Biochemist: The target is a Fido domain-containing protein from Lactobacillus: MVNYLSEVDILTINARIIQREGEKHQVSHVRDAEALHFLIEQPKQISFGQELYPTFSSKAGILLIKLIKKHVFDDANKRTATIAFLLFLKRNSYHLKCSWKELADYTLSIAQVDDSELEYTDIYHWVSENIKK

The binder is a nanobody, starting from this sequence: QWQLVESGGGLVQAGGSLRLSCTASGFTSPPLLMGWYRQTAGNEREWVAFITIQGYTDYADSVKGRFTISRDNAKNTVYLQMNSLKPEDTAVYYCATLARYGGTYKLYWGQGTPVTVSS

Where do they meet?

Structural biologist: On a mostly helical surface between target Lys101 and Glu129, with loop residues such as Val113 and Leu118. The nanobody uses all three CDR loops and part of its framework. Numbering runs sequentially along each chain, without an antibody scheme. Every structure and outcome here is computationally predicted, not measured.

Biochemist: Call the best design at each step the parent sequence. Is tryptophan in place of binder Tyr105 an upgrade?

Structural biologist: No, it's a large predicted downgrade. This CDR3 tyrosine rests against target Glu119 and Asp122, whereas the tryptophan variant has no reliable placement on the target. The larger double ring may not fit there.

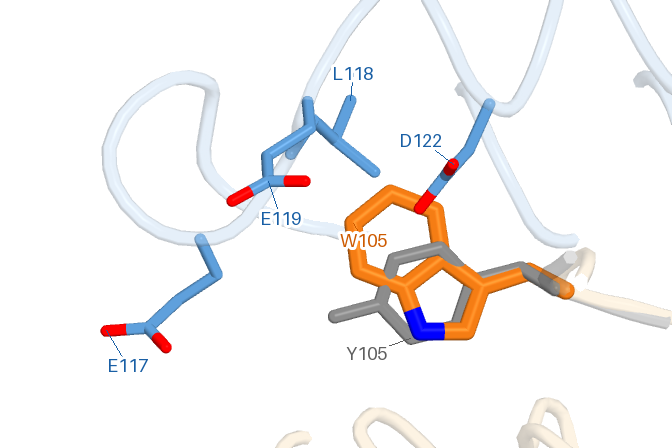
Tryptophan (orange) in place of binder Tyr105 (gray), with target Glu117, Leu118, Glu119 and Asp122 (blue). Dashes in these pictures mark polar contacts in a single prediction; the description keeps to bonds found in a majority of the models.

Biochemist: I only have budget for mutations expected to improve binding. Does glycine in place of binder Lys106 qualify?

Structural biologist: It qualifies; predicted binding goes up, and it joins the parent sequence. The lysine's salt bridge to target Glu129 disappears, and glycine only grazes target Tyr106 and Trp126. But binder Leu98 now reaches target Ile110, while binder Gly103 and Thr104 gain hydrogen bonds to target His125 and Trp126, respectively. Glycine's small size and flexibility may let CDR3 settle closer.

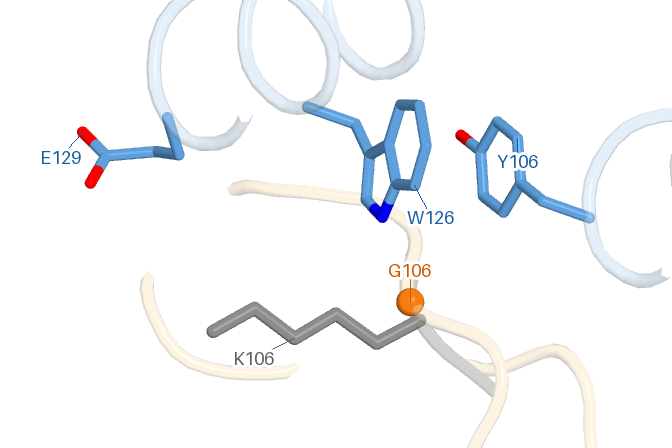
Glycine in place of binder Lys106, with target Tyr106, Trp126 and Glu129.

Biochemist: Claim: histidine in place of binder Gln54, plus serine in place of Gly102, makes a better binder. Agree?

Structural biologist: Disagree; it's predicted to bind worse. In CDR2, histidine keeps glutamine's hydrogen bond and packing with target Glu117. In CDR3, serine skims target His125 just as glycine does. The contacts don't explain the loss, and neither mutation can be blamed alone.

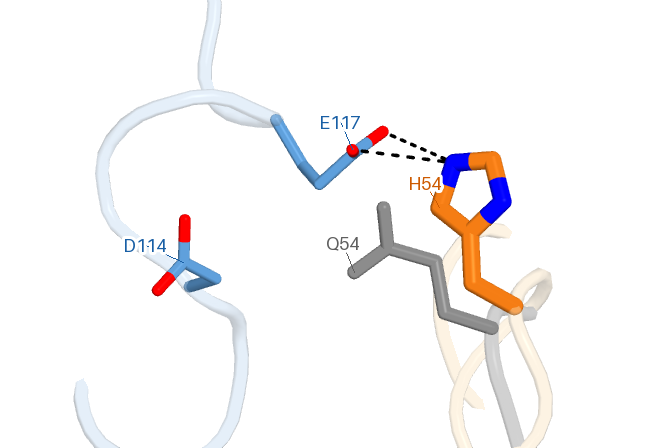
Histidine in place of binder Gln54, with target Asp114 and Glu117.

Biochemist: Tell me whether isoleucine in place of binder Leu33 leaves binding better or worse.

Structural biologist: Far worse, by prediction. This CDR1 leucine lies against target Gln112 and Val113, and with isoleucine the complex becomes too uncertain to read. The two are equal in size, so I suspect shape matters.

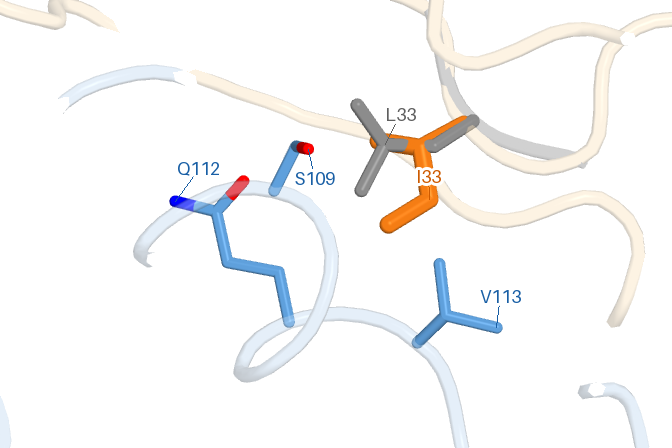
Isoleucine in place of binder Leu33, overlaid on the parent's pose, with target Ser109, Gln112 and Val113.

Biochemist: With histidine in place of Leu32 and tryptophan in place of Phe50, is the binder stronger?

Structural biologist: No, it's predicted to be much weaker. In the parent sequence, Leu32 brushes target Val113, Glu117 and Leu118, and binder Phe50 sits against target Gln112. The variant gives no trustworthy arrangement. Added polarity, added bulk or both could be responsible.

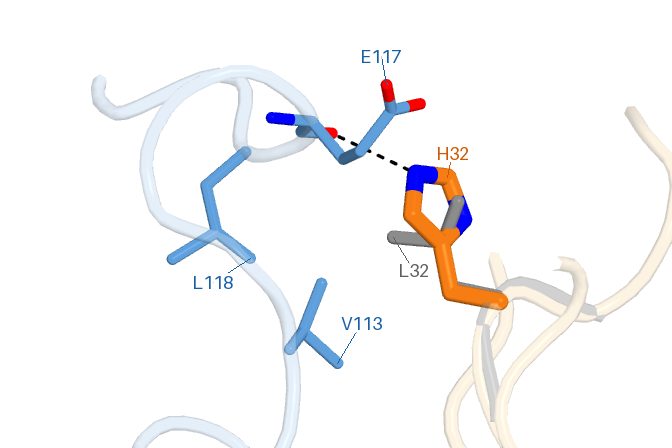
Histidine in place of binder Leu32, with target Val113, Glu117 and Leu118.

Biochemist: Is tryptophan in place of binder Gly106 an upgrade over the parent sequence?

Structural biologist: No, a steep computed downgrade. Glycine's light touch on target Tyr106 and Trp126 gives way to an uncertain complex. Since glycine also beats lysine, this position probably needs either very little bulk or an unusually free backbone.

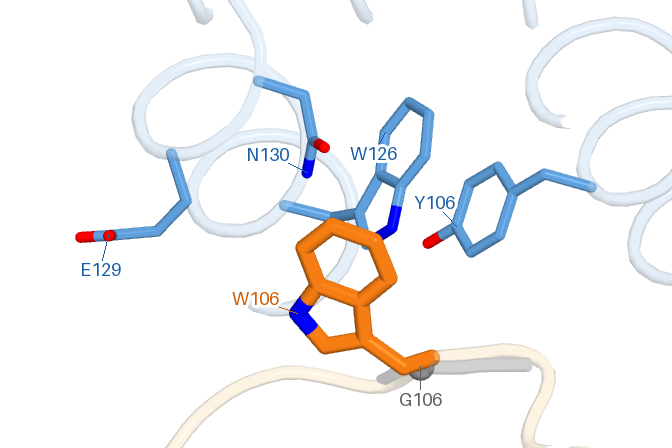
Tryptophan in place of binder Gly106, overlaid on the parent's pose, with target Tyr106, Trp126, Glu129 and Asn130.

Biochemist: Does aspartate in place of binder Gln54 qualify for my budget?

Structural biologist: It doesn't; predicted binding falls sharply. Glutamine hydrogen-bonds to target Glu117, but the aspartate variant cannot be placed with confidence. It would bring a negative charge near target Glu117 and Asp114, so repulsion is a plausible cause.

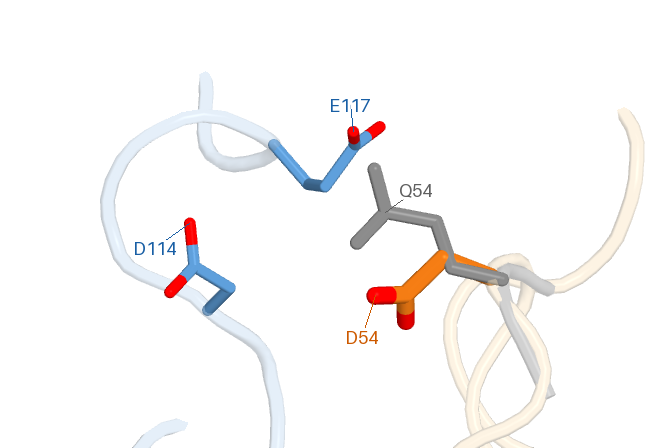
Aspartate in place of binder Gln54, overlaid on the parent's pose, with target Asp114 and Glu117.

Biochemist: Suppose I claim that proline in place of binder Leu32 beats the parent sequence.

Structural biologist: I disagree; modelled binding is worse. Proline presses on target Val113, which leucine only brushes, and binder Ile53 gains contact with target Glu117. However, binder Tyr105 loses its hydrogen bond to the backbone of target Glu119, and binder Leu107 leaves target Ser109. A stiffer CDR1 may shift the nanobody at CDR3's expense.

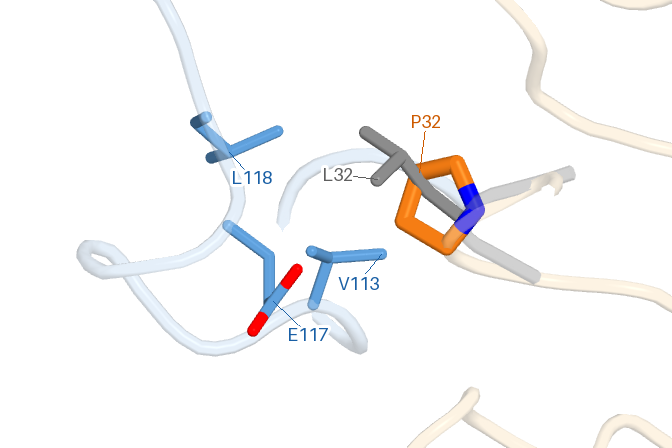
Proline in place of binder Leu32, with target Val113, Glu117 and Leu118.

Biochemist: Better or worse with tyrosine in place of binder Leu98?

Structural biologist: Far worse in the prediction. Leucine nestles against target Tyr106, Ser109 and Ile110, while tyrosine yields no dependable complex. That largely hydrophobic patch probably lacks room for a long, rigid ring with a polar tip.

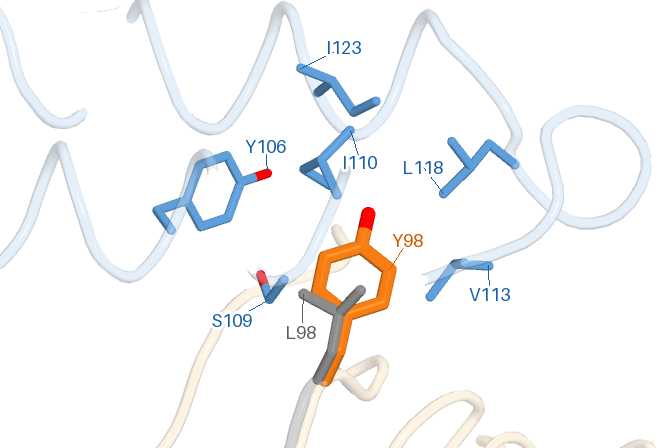
Tyrosine in place of binder Leu98, overlaid on the parent's pose, with target Tyr106, Ser109 and Ile110.

Biochemist: Does serine in place of binder Thr104 make a stronger binder?

Structural biologist: Yes, it's predicted to be stronger, and this becomes the parent sequence. Threonine contacts target His125 and hydrogen-bonds to the backbones of Asp122 and Trp126. Serine instead lies against target His125 and Trp126 and hydrogen-bonds to Glu129. Shedding a methyl while keeping the hydroxyl may allow a closer fit along the helix.

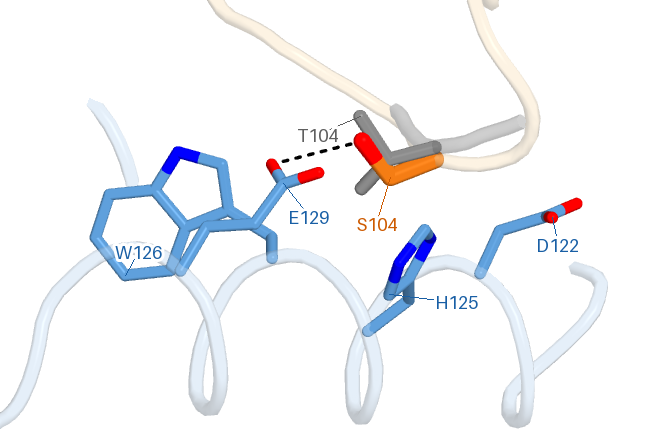
Serine in place of binder Thr104, with target Asp122, His125, Trp126 and Glu129.

Biochemist: Is asparagine in place of binder Gln54 an upgrade?

Structural biologist: No, it's a sideways move in predicted binding, so glutamine stays. The shorter amide loses the hydrogen bond to target Glu117 and scarcely reaches that residue or Asp114. This suggests the bond is dispensable, and that the trouble with similarly sized aspartate is its charge.

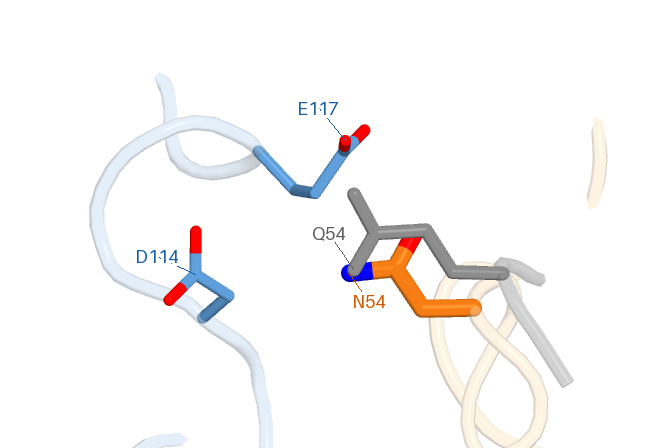
Asparagine in place of binder Gln54, with target Asp114 and Glu117.

Biochemist: Does phenylalanine in place of binder Leu107 earn a share of my budget?

Structural biologist: It doesn't; computed binding drops a long way. Leucine touches target Asp105, Tyr106 and Ser109, and phenylalanine loses the tyrosine. Binder Arg45 also loses its hydrogen bond to target Lys101, and binder Trp47 comes off target Leu108. The ring may push the framework away.

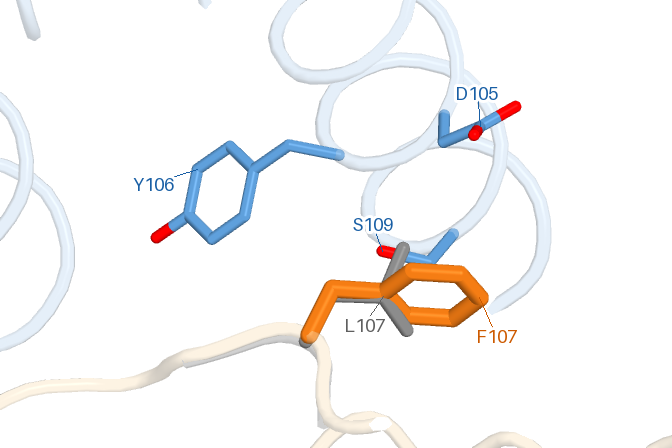
Phenylalanine in place of binder Leu107, with target Asp105, Tyr106 and Ser109.

Biochemist: Claim: with Ser104 present, tyrosine in place of Leu98 improves the binder. Agree or disagree?

Structural biologist: Disagree; it's expected to bind far worse. Leucine still meets target Tyr106, Ser109 and Ile110, and the variant's placement is again unreliable. The serine apparently makes no extra room here.

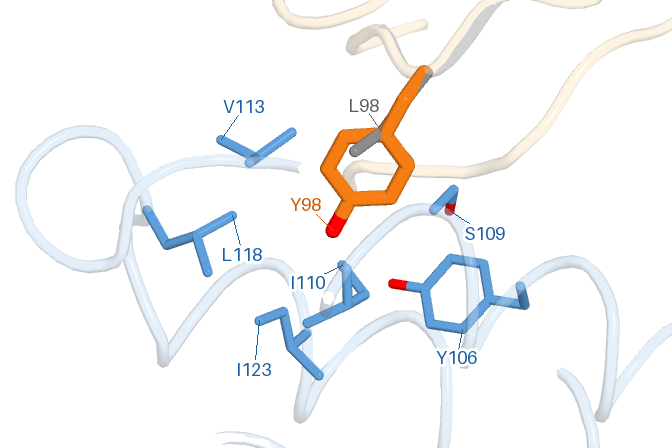
Tyrosine in place of binder Leu98, overlaid on the parent's pose, with target Tyr106, Ile110 and Leu118.

Biochemist: Tell me how the binder fares with valine in place of Leu33 and asparagine in place of Tyr56.

Structural biologist: Better, by prediction, and both enter the parent sequence. Leucine sits against target Gln112 and Val113; valine only grazes them and Ser109. Binder position 56 has no consistent contact before or after. Binder Tyr37 gains a hydrogen bond to target Asp105, and binder Phe50 gains packing against target Leu108 and Ser109, though binder Gln54 lets go of target Glu117.

Valine is branched like isoleucine but smaller, which might let its neighbours approach the helix. Still, this step cannot separate the two mutations.

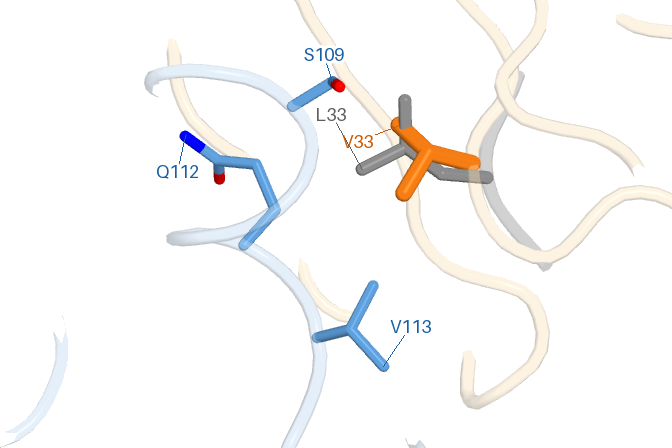
Valine in place of binder Leu33, with target Ser109, Gln112 and Val113.

Biochemist: Is the variant with histidine in place of binder Tyr105 stronger?

Structural biologist: No, it's modelled as much weaker. The tyrosine lies among target Leu118, Glu119, Asp122 and Ile123, with hydrogen bonds involving backbone atoms to target Tyr106, Glu119 and Asp122. Histidine engages only target Tyr106 and Asp122, and binder Ser104 loses its packing against target His125 and Trp126. Given the tryptophan result too, tyrosine's particular shape and reach seem to matter.

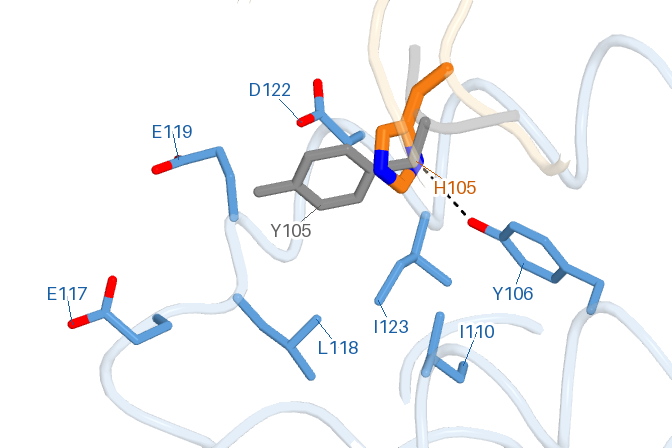
Histidine in place of binder Tyr105, with target Tyr106, Leu118, Glu119, Asp122 and Ile123.

Biochemist: On this parent sequence, is tyrosine in place of binder Leu98 an upgrade?

Structural biologist: No, again a severe predicted downgrade. Leucine's contacts with target Tyr106, Ser109 and Ile110 have no credible counterpart in the variant. Seeing this in different backgrounds points to a local constraint.

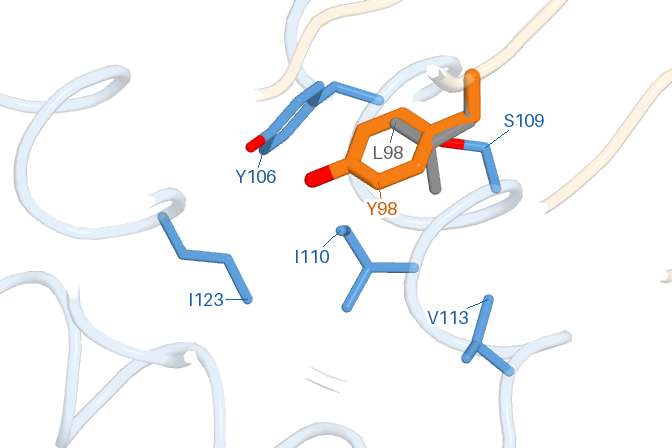
Tyrosine in place of binder Leu98, overlaid on the parent's pose, with target Tyr106, Ile110 and Ile123.

Biochemist: Would tyrosine in place of binder Asp58 qualify for the budget?

Structural biologist: It wouldn't; predicted binding goes down. Aspartate hardly reaches target Gln112, whereas tyrosine rests against it, and binder Gln54 regains its hydrogen bond and packing with target Glu117. Those gains leave the decline unexplained.

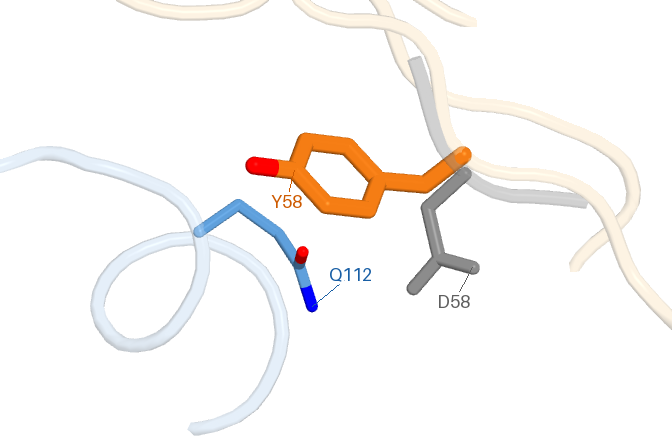
Tyrosine in place of binder Asp58, with target Gln112.

Biochemist: Claim: phenylalanine in place of binder Leu107 improves on the current parent sequence. Agree?

Structural biologist: Disagree; computed binding is far worse. Phenylalanine again keeps target Asp105 and Ser109 but loses Tyr106. Binder Tyr105 picks up packing against that tyrosine, and binder Gln54 bonds to target Glu117, without making up the difference. Both phenylalanine variants lose the same contact, which suggests leucine's fit there matters.

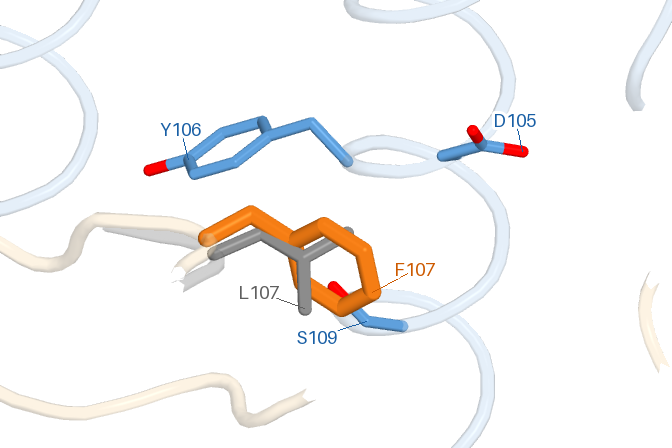
Phenylalanine in place of binder Leu107, with target Asp105, Tyr106 and Ser109.

Biochemist: Which design comes out best overall?

Structural biologist: The one carrying Val33, Asn56, Ser104 and Gly106, predicted to bind far better than the start, with a confidently modelled interface: QWQLVESGGGLVQAGGSLRLSCTASGFTSPPLVMGWYRQTAGNEREWVAFITIQGNTDYADSVKGRFTISRDNAKNTVYLQMNSLKPEDTAVYYCATLARYGGSYGLYWGQGTPVTVSS

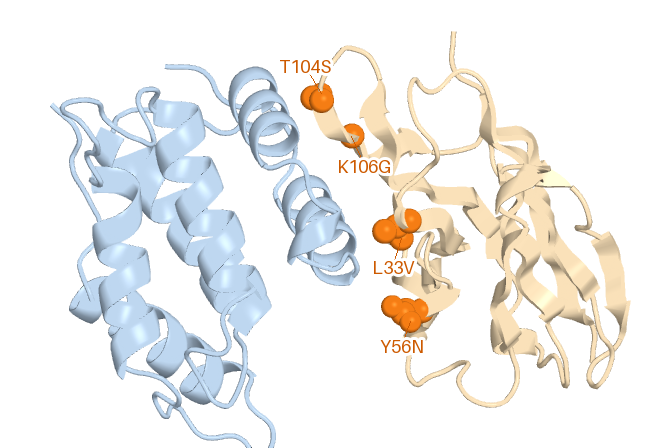
The final complex, with the target pale blue, the binder pale orange and side chains differing from the start as orange spheres.

Biochemist: So what does this target want from a binder?

Structural biologist: The predictions favor a closely fitted CDR3. That means leucines at binder positions 98 and 107 against the helix bearing target Tyr106 and Ser109, and tyrosine at binder 105 against target Leu118, Glu119, Asp122 and Ile123. Small residues, serine at 104 and glycine at 106, suit either side of that binder tyrosine, while binder Arg100 pairs with target Asp122.

Outside CDR3, binder Tyr37 hydrogen-bonds to target Asp105, the binder's aromatic Trp47 and Phe50 cover target Leu108, and binder Glu44 and Arg45 meet target Lys101. Binder Leu32 rests on target Val113. The binder's Val33 and Asn56 are supported only as a pair.

In the binder, the predictions disfavor the aromatic replacements at 98, 106 and 107, histidine or tryptophan at 105, isoleucine at 33, proline at 32, tyrosine at 58 and a negative charge at 54. On the whole, they seem to reward a close fit along the helices more than added bulk.